# Designing a minibinder for a pyridoxamine 5'-phosphate oxidase family protein

The surface this binder covers is a largely helical patch, with exposed hydrophobic side chains bordered by charged ones. It belongs to a pyridoxamine 5'-phosphate oxidase family protein from the TACK group of archaea. All structures and outcomes here are model predictions, untested by experiment.

Target sequence: MASLPPHVEDVFERSLVALFTTVNSRNEPVTHPMLPLYERGSGRIYFTSSVLFSRKLEHIKRNPKVSVLFSEREFTRCESGDAVLVKGTARVDDSDPSNGWMRFLLLWRRKEPYIDAYLKQRFAFPLFWERAVIEVRPDVVYVWRGGDIDAEPEVYDLRR

Starting binder, 63 residues: GRSLQPDPNDPEDILELVELFDENFGEKQHKNLVKYLKKQGLLDFAKEVVKEKGKDELLKIFE

Backbone model:
Amino acid sequence: MASLPPHVEDVFERSLVALFTTVNSRNEPVTHPMLPLYERGSGRIYFTSSVLFSRKLEHIKRNPKVSVLFSEREFTRCESGDAVLVKGTARVDDSDPSNGWMRFLLLWRRKEPYIDAYLKQRFAFPLFWERAVIEVRPDVVYVWRGGDIDAEPEVYDLRR
Amino acid sequence: GRSLQPDPNDPEDILELVELFDENFGEKQHKNLVKYLKKQGLLDFAKEVVKEKGKDELLKIFE
């Protein structure tokens, strides 16, 4: 079973925005910029999403194949400038929308230390507190070192 | 530098989480924190940490 090298995990951990793509009922890709929450111990990439405002939850429940793209240098916040594409399998955990996402809250705040004003404003509204957890298991990871998309990428097949 | 990866068994991380709730949220969300900590088996640990760090005013969150 292959593991991901530190330079790839750094991209997952440090990035403030990743492009998260799901497939809708018409088999069309739908992409949203979202904040990734990487759990190093499990190797999973997480997102939280309001249960009331997110069609991507319905997409994932129908078709769990997703992609996560880390390509914008400003948002990956890694000196390497690496671009990373994750092809993965997602699942939705909406079994405890009031509390289940709270295990990621400290990680979220540590990534965005200026987020307290947002927490005070947005999460005071009950509609935003109720959140599902999206878990992405990386299946295959493509890495363009230094963001050189003209080069052959490194490929990590985690299904093996 | 502190790791970005929280450890719920680290007293400093538990304290940071409790302080985050005190600073940013109200009574309803504090009840949600208590339910979460209880579910994780960390409620008594969190209370002990708050007391050991001399932050007894935060014990109100666990009401």

The binder lays an N-terminal loop and two helices against the target. Each candidate is made from, and compared with, the parent sequence, meaning the best design so far.

Candidate 1. The substitutions are E to W at position 16 and F to A at position 21. In the binder's first helix, E16 touches target L106 and forms a salt bridge with R110, while F21 rests on target M102, L105 and W129. Together, the changes are predicted to weaken binding. No reliable pose emerges, though losing both a charge pair and a large hydrophobic side chain is a plausible cause.

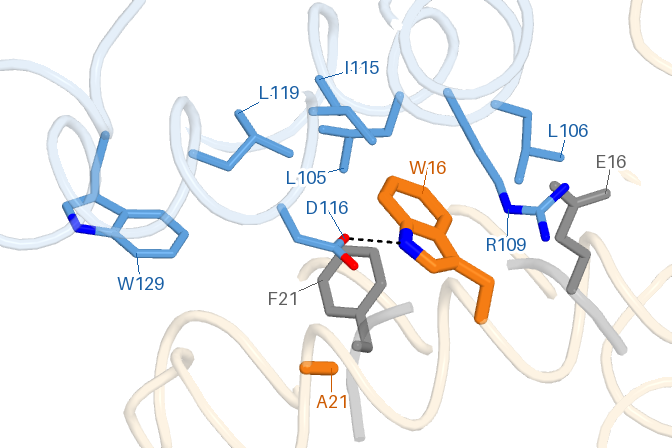
E to W at position 16 and F to A at position 21, with old side chains gray, new ones orange, and target residues, including L105, L106 and W129, blue. The close-ups each come from a single predicted structure, whose polar contacts are dashed; the discussion ignores those that don't recur across predictions.

Candidate 2. Next come Q to L at position 5 and N to A at position 24. The binder's loop residue Q5 hydrogen bonds to target E13 and the backbone of Y38 and R40, and N24 lies against target D116 and K120. The pair is predicted to be highly detrimental to binding. The placement is uncertain, but leucine's side chain cannot make glutamine's hydrogen bonds, which may contribute.

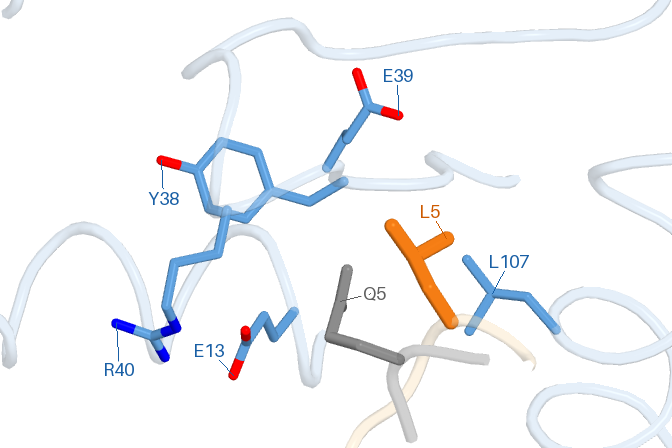
Q to L at position 5, with target E13, Y38 and R40.

Candidate 3. This combines E to M at position 16, the partner of target L106 and R110, with N to Q at position 24, beside target D116 and K120. The sequence is expected to bind far more loosely. It has no dependable pose, and either the missing charge or the longer amide could be responsible.

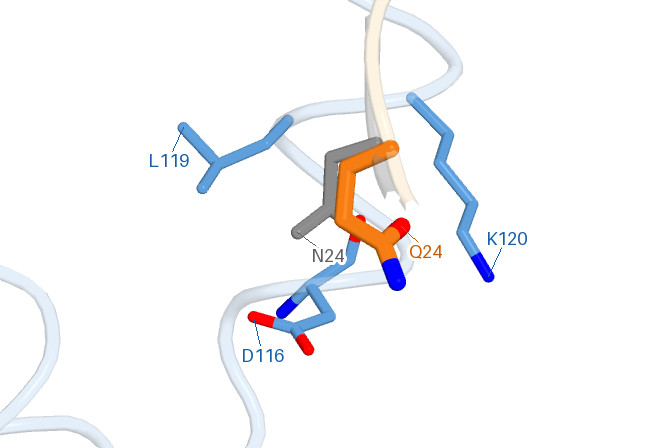
N to Q at position 24, overlaid on the parent's pose, with target D116, L119 and K120.

Candidate 4. The lone substitution is Q to M at position 29, where the binder's second helix meets target W129. Its predicted effect is to weaken binding. M29 touches target W101 instead, and the binder loses the links from F21 to W129, Q5 to E13 and E23 to R109. The new contact seems to unsettle the wider fit.

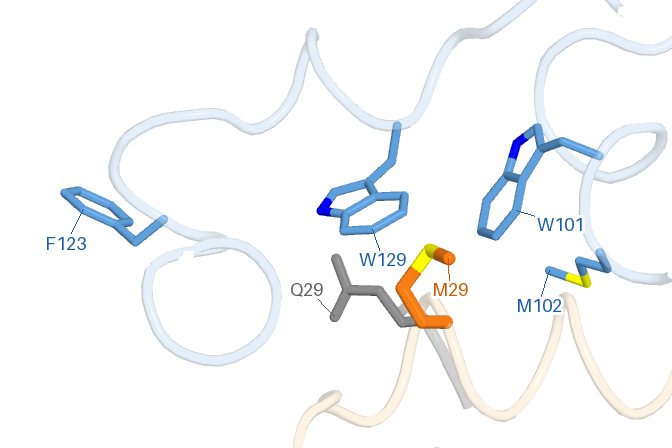
Q to M at position 29, with target W101 and W129.

Candidate 5. Here E to L at position 16 accompanies Q to W at position 29, replacing residues that contact target L106 and R110, and W129, respectively. The combination is predicted to be detrimental. Without a trustworthy pose, the lost salt bridge and tryptophan's bulk are only suspects.

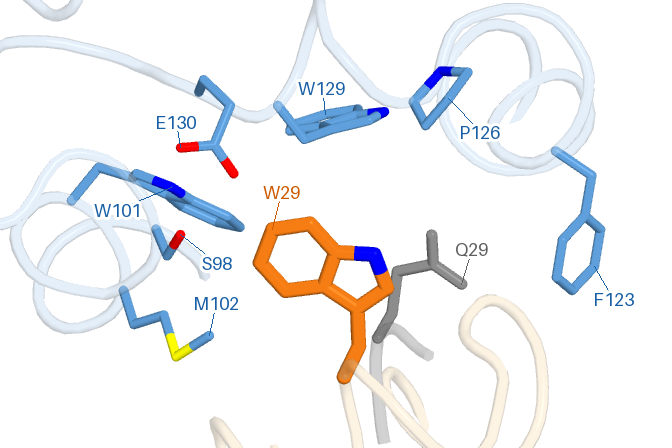
Q to W at position 29, with target W101, F123 and W129.

Candidate 6. The changes are P to E at position 6 and F to Q at position 21. Binder P6 sits on target L106 and L107, and F21 on M102, L105 and W129. This sequence is modelled to bind much more loosely. Its position is unresolved, but polar side chains probably suit these oily patches poorly.

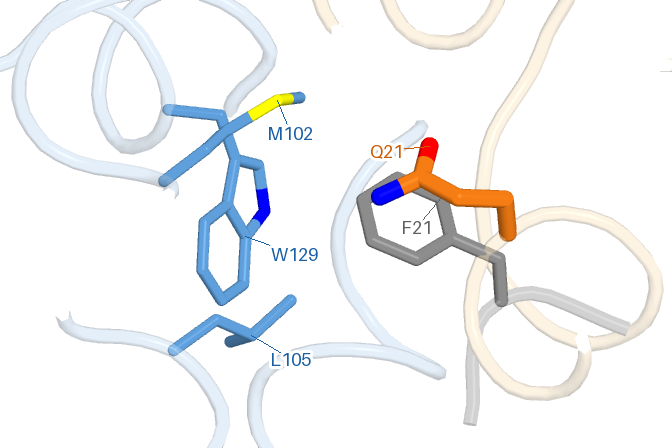
F to Q at position 21, with target M102, L105 and W129.

Candidate 7. F to M at position 21 alone replaces the ring lying against target M102, L105 and W129. The predicted result is a sharp weakening of binding, with no settled pose. Methionine is hydrophobic too, so the site appears to need phenylalanine's broad, rigid shape.

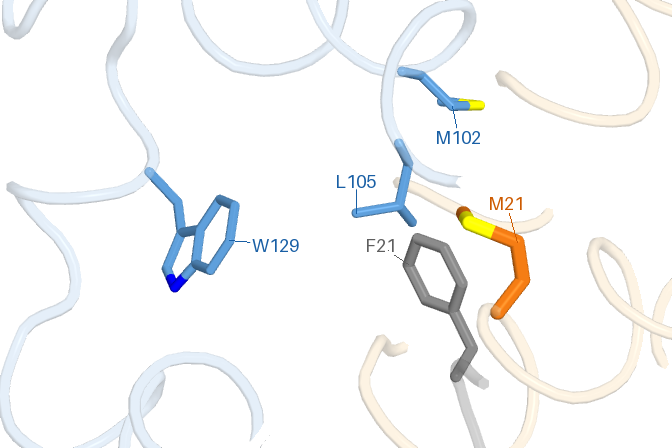
F to M at position 21, with target M102, L105 and W129.

Candidate 8. N to H at position 32 changes a second-helix residue touching target M102 and W129. It is predicted to benefit binding, and becomes the parent sequence. H32 keeps the same partners, which its ring may cover better. Elsewhere, binder L4 gains a backbone hydrogen bond to target R110, and binder R2 is no longer close to that like charge.

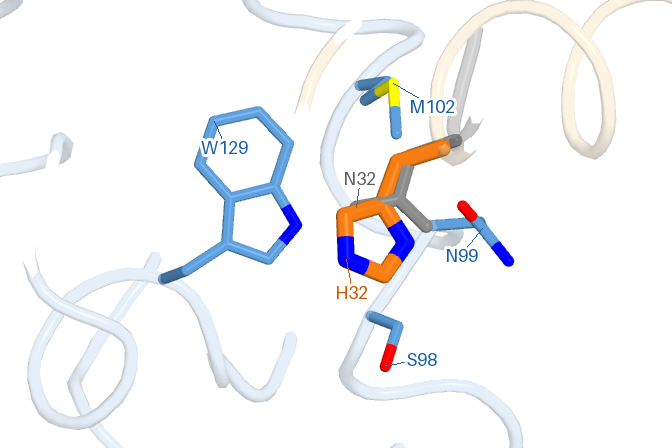
N to H at position 32, with target M102 and W129.

Candidate 9. The substitutions are E to Q at position 16, which pairs with target R110, and N to R at position 24, which now touches target D116, L119 and K120. The sequence is expected to bind more loosely. R24 gains a salt bridge to D116, while Q16 only hydrogen bonds to R110 and leaves L106. The new charge pair may not repay the old one.

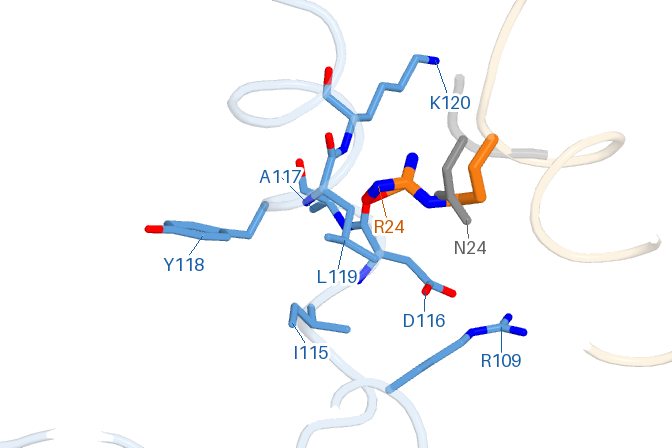
N to R at position 24, with target D116, L119 and K120.

Candidate 10. R to D at position 2 joins F to P at position 21. Binder R2 only grazes target E13 and R14, while F21 covers M102, L105 and W129. The predicted effect is much weaker binding. No convincing pose forms, perhaps because proline both removes the aromatic ring and disrupts the helix.

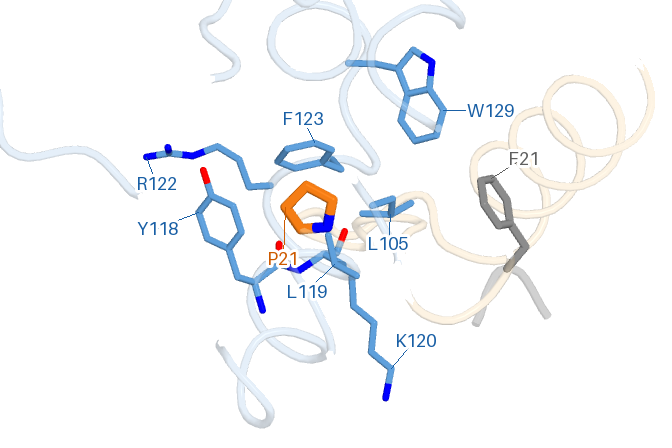
F to P at position 21, overlaid on the parent's pose, with target L105 and W129.

Candidate 11. In the loop are S to H at position 3 and L to E at position 4. Binder S3 hydrogen bonds to target E13, and L4 makes backbone hydrogen bonds with E13 and R110. The pair is predicted to be roughly neutral, so the parent stays. H3 finds no lasting partner and E4 just brushes target R40, but new packing by binder Q5, P6 and L17 may compensate.

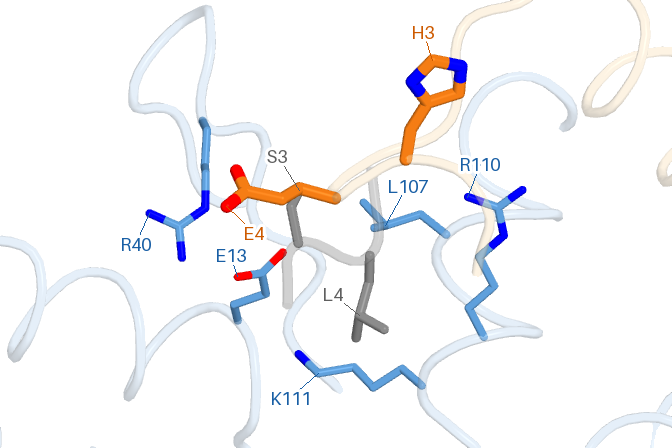
S to H at position 3 and L to E at position 4, with target E13, R40 and R110.

Candidate 12. This pairs F to Y at position 25 with K to R at position 35. Binder F25 contacts target L119, F123 and W129, and K35 touches N99. The sequence is modelled to bind far more tightly, and becomes the parent. Y25 lies on L119, K120 and W129. R35 keeps N99 and adds a salt bridge to target D96 and a hydrogen bond to S98, while binder H32 gains a backbone hydrogen bond to N99. Arginine's broad, charged tip plausibly suits this polar loop, though neither substitution is tried alone.

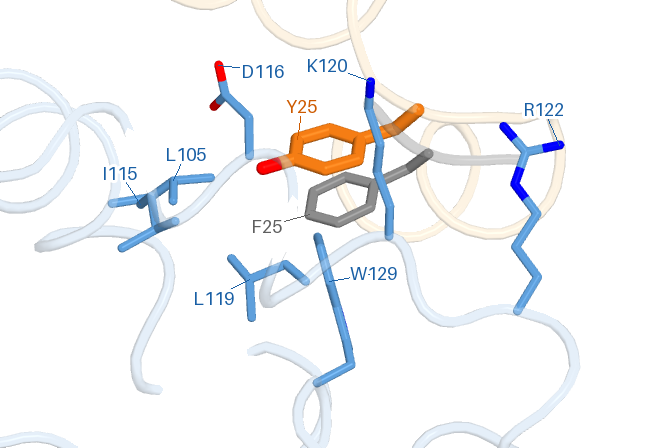
F to Y at position 25, with target L119, K120 and W129.

Candidate 13. F to L at position 21 comes with Q to R at position 29. Both original residues touch target W129, and F21 also covers M102 and L105. The changes are predicted to weaken binding. L21 retains only L105. R29 hydrogen bonds to the backbone of target L119 and Q121 and packs against F125 and W129, but approaches the positive R122. Reduced packing and repulsion may outweigh the gains.

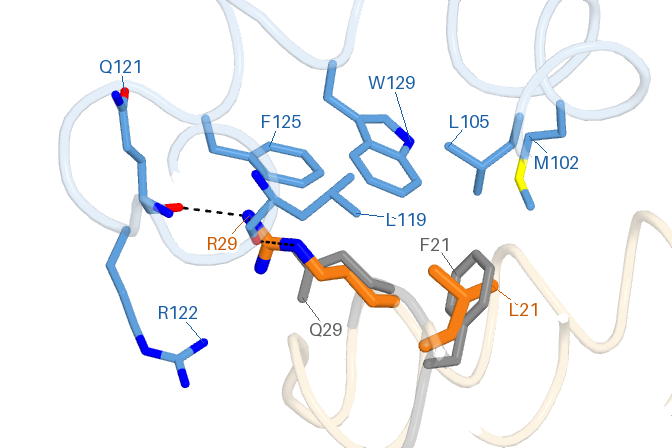
F to L at position 21 and Q to R at position 29, with target L105, R122 and W129.

Candidate 14. The substitutions are F to H at position 21, amid target M102, L105 and W129, and H to N at position 32, which contacts target N99 and W129. They are predicted to be strongly detrimental. H21 keeps only M102, and N32 hydrogen bonds to the backbone of target S98. Both positions let go of W129, a likely source of the decline.

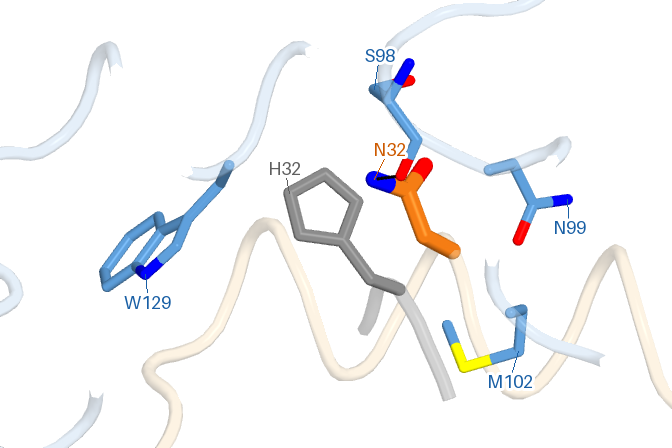
H to N at position 32, with target S98, N99 and W129.

Candidate 15. Two loop residues change, P to M at position 6 and G to Y at position 26. Binder P6 rests on target L106 and L107, while G26 has no regular partner. The sequence is expected to bind about as tightly as the parent, which is retained. Y26 reaches target R122, but M6 keeps only L106, and binder Q5 and F21 lose some contacts. Gains and losses appear to cancel.

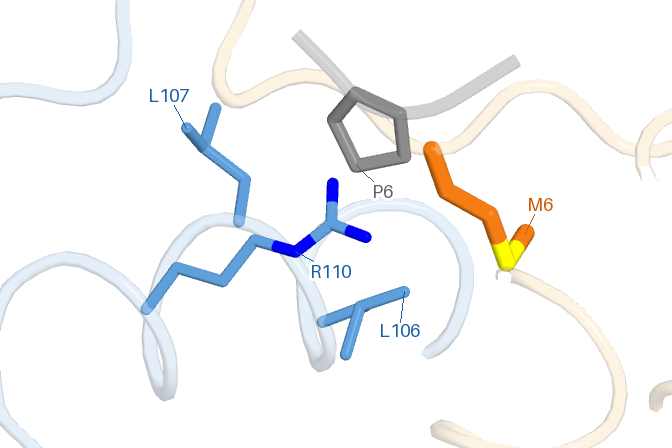
P to M at position 6, with target L106 and L107.

Candidate 16. R to K at position 2 accompanies N to V at position 24. Binder R2 has no stable contact, and N24 lies against target D116 and K120. The predicted effect is stronger binding, and both substitutions carry forward. K2 stays free, V24 keeps the same neighbors, and binder Y25 gains a hydrogen bond to D116 while leaving K120. Compact valine may help seat the tyrosine, although its contribution is not isolated.

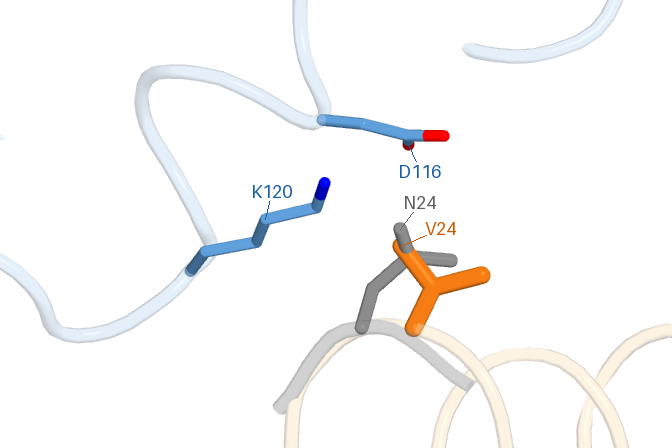
N to V at position 24, with target D116 and K120.

Candidate 16 is the best design overall, carrying K2, V24, Y25, H32 and R35. It has a confidently modelled interface and is predicted to bind far better than the starting sequence.

Final binder: GKSLQPDPNDPEDILELVELFDEVYGEKQHKHLVRYLKKQGLLDFAKEVVKEKGKDELLKIFE

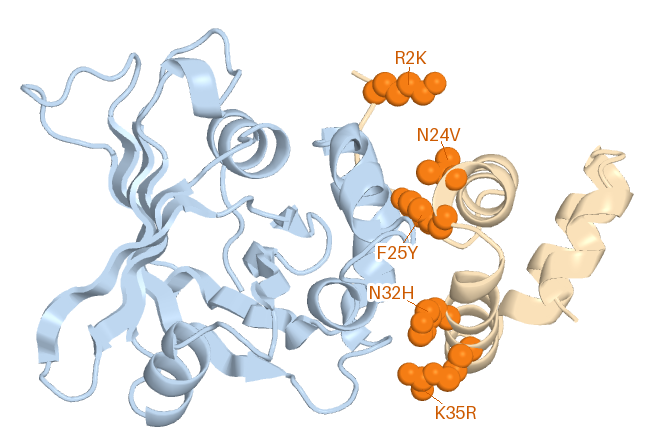
The final complex, with the target pale blue, the binder pale orange, and side chains that differ from the start as orange spheres.

## What this target wants

The predictions favor phenylalanine at binder position 21, covering target M102, L105 and W129. Every candidate replacing it fares worse, even with methionine as the only change. Nearby, they favor histidine at 32 and glutamine over methionine at 29, both against W129.

Around that center, the favored design matches the target's charges. Binder D13 and E16 pair with target R110, and binder R35 and K39 with target D96. Binder Q5 hydrogen bonds to target E13 and Y38, while compact V24 and hydroxyl-bearing Y25 meet target D116. Support for these choices comes from paired substitutions or modelled contacts, so it is less direct.

Positions 3, 4 and 26 look more tolerant. The predictions argue against giving up the phenyl ring at 21 and, more tentatively, against removing the negative charge at 16 or the polar side chain at 5.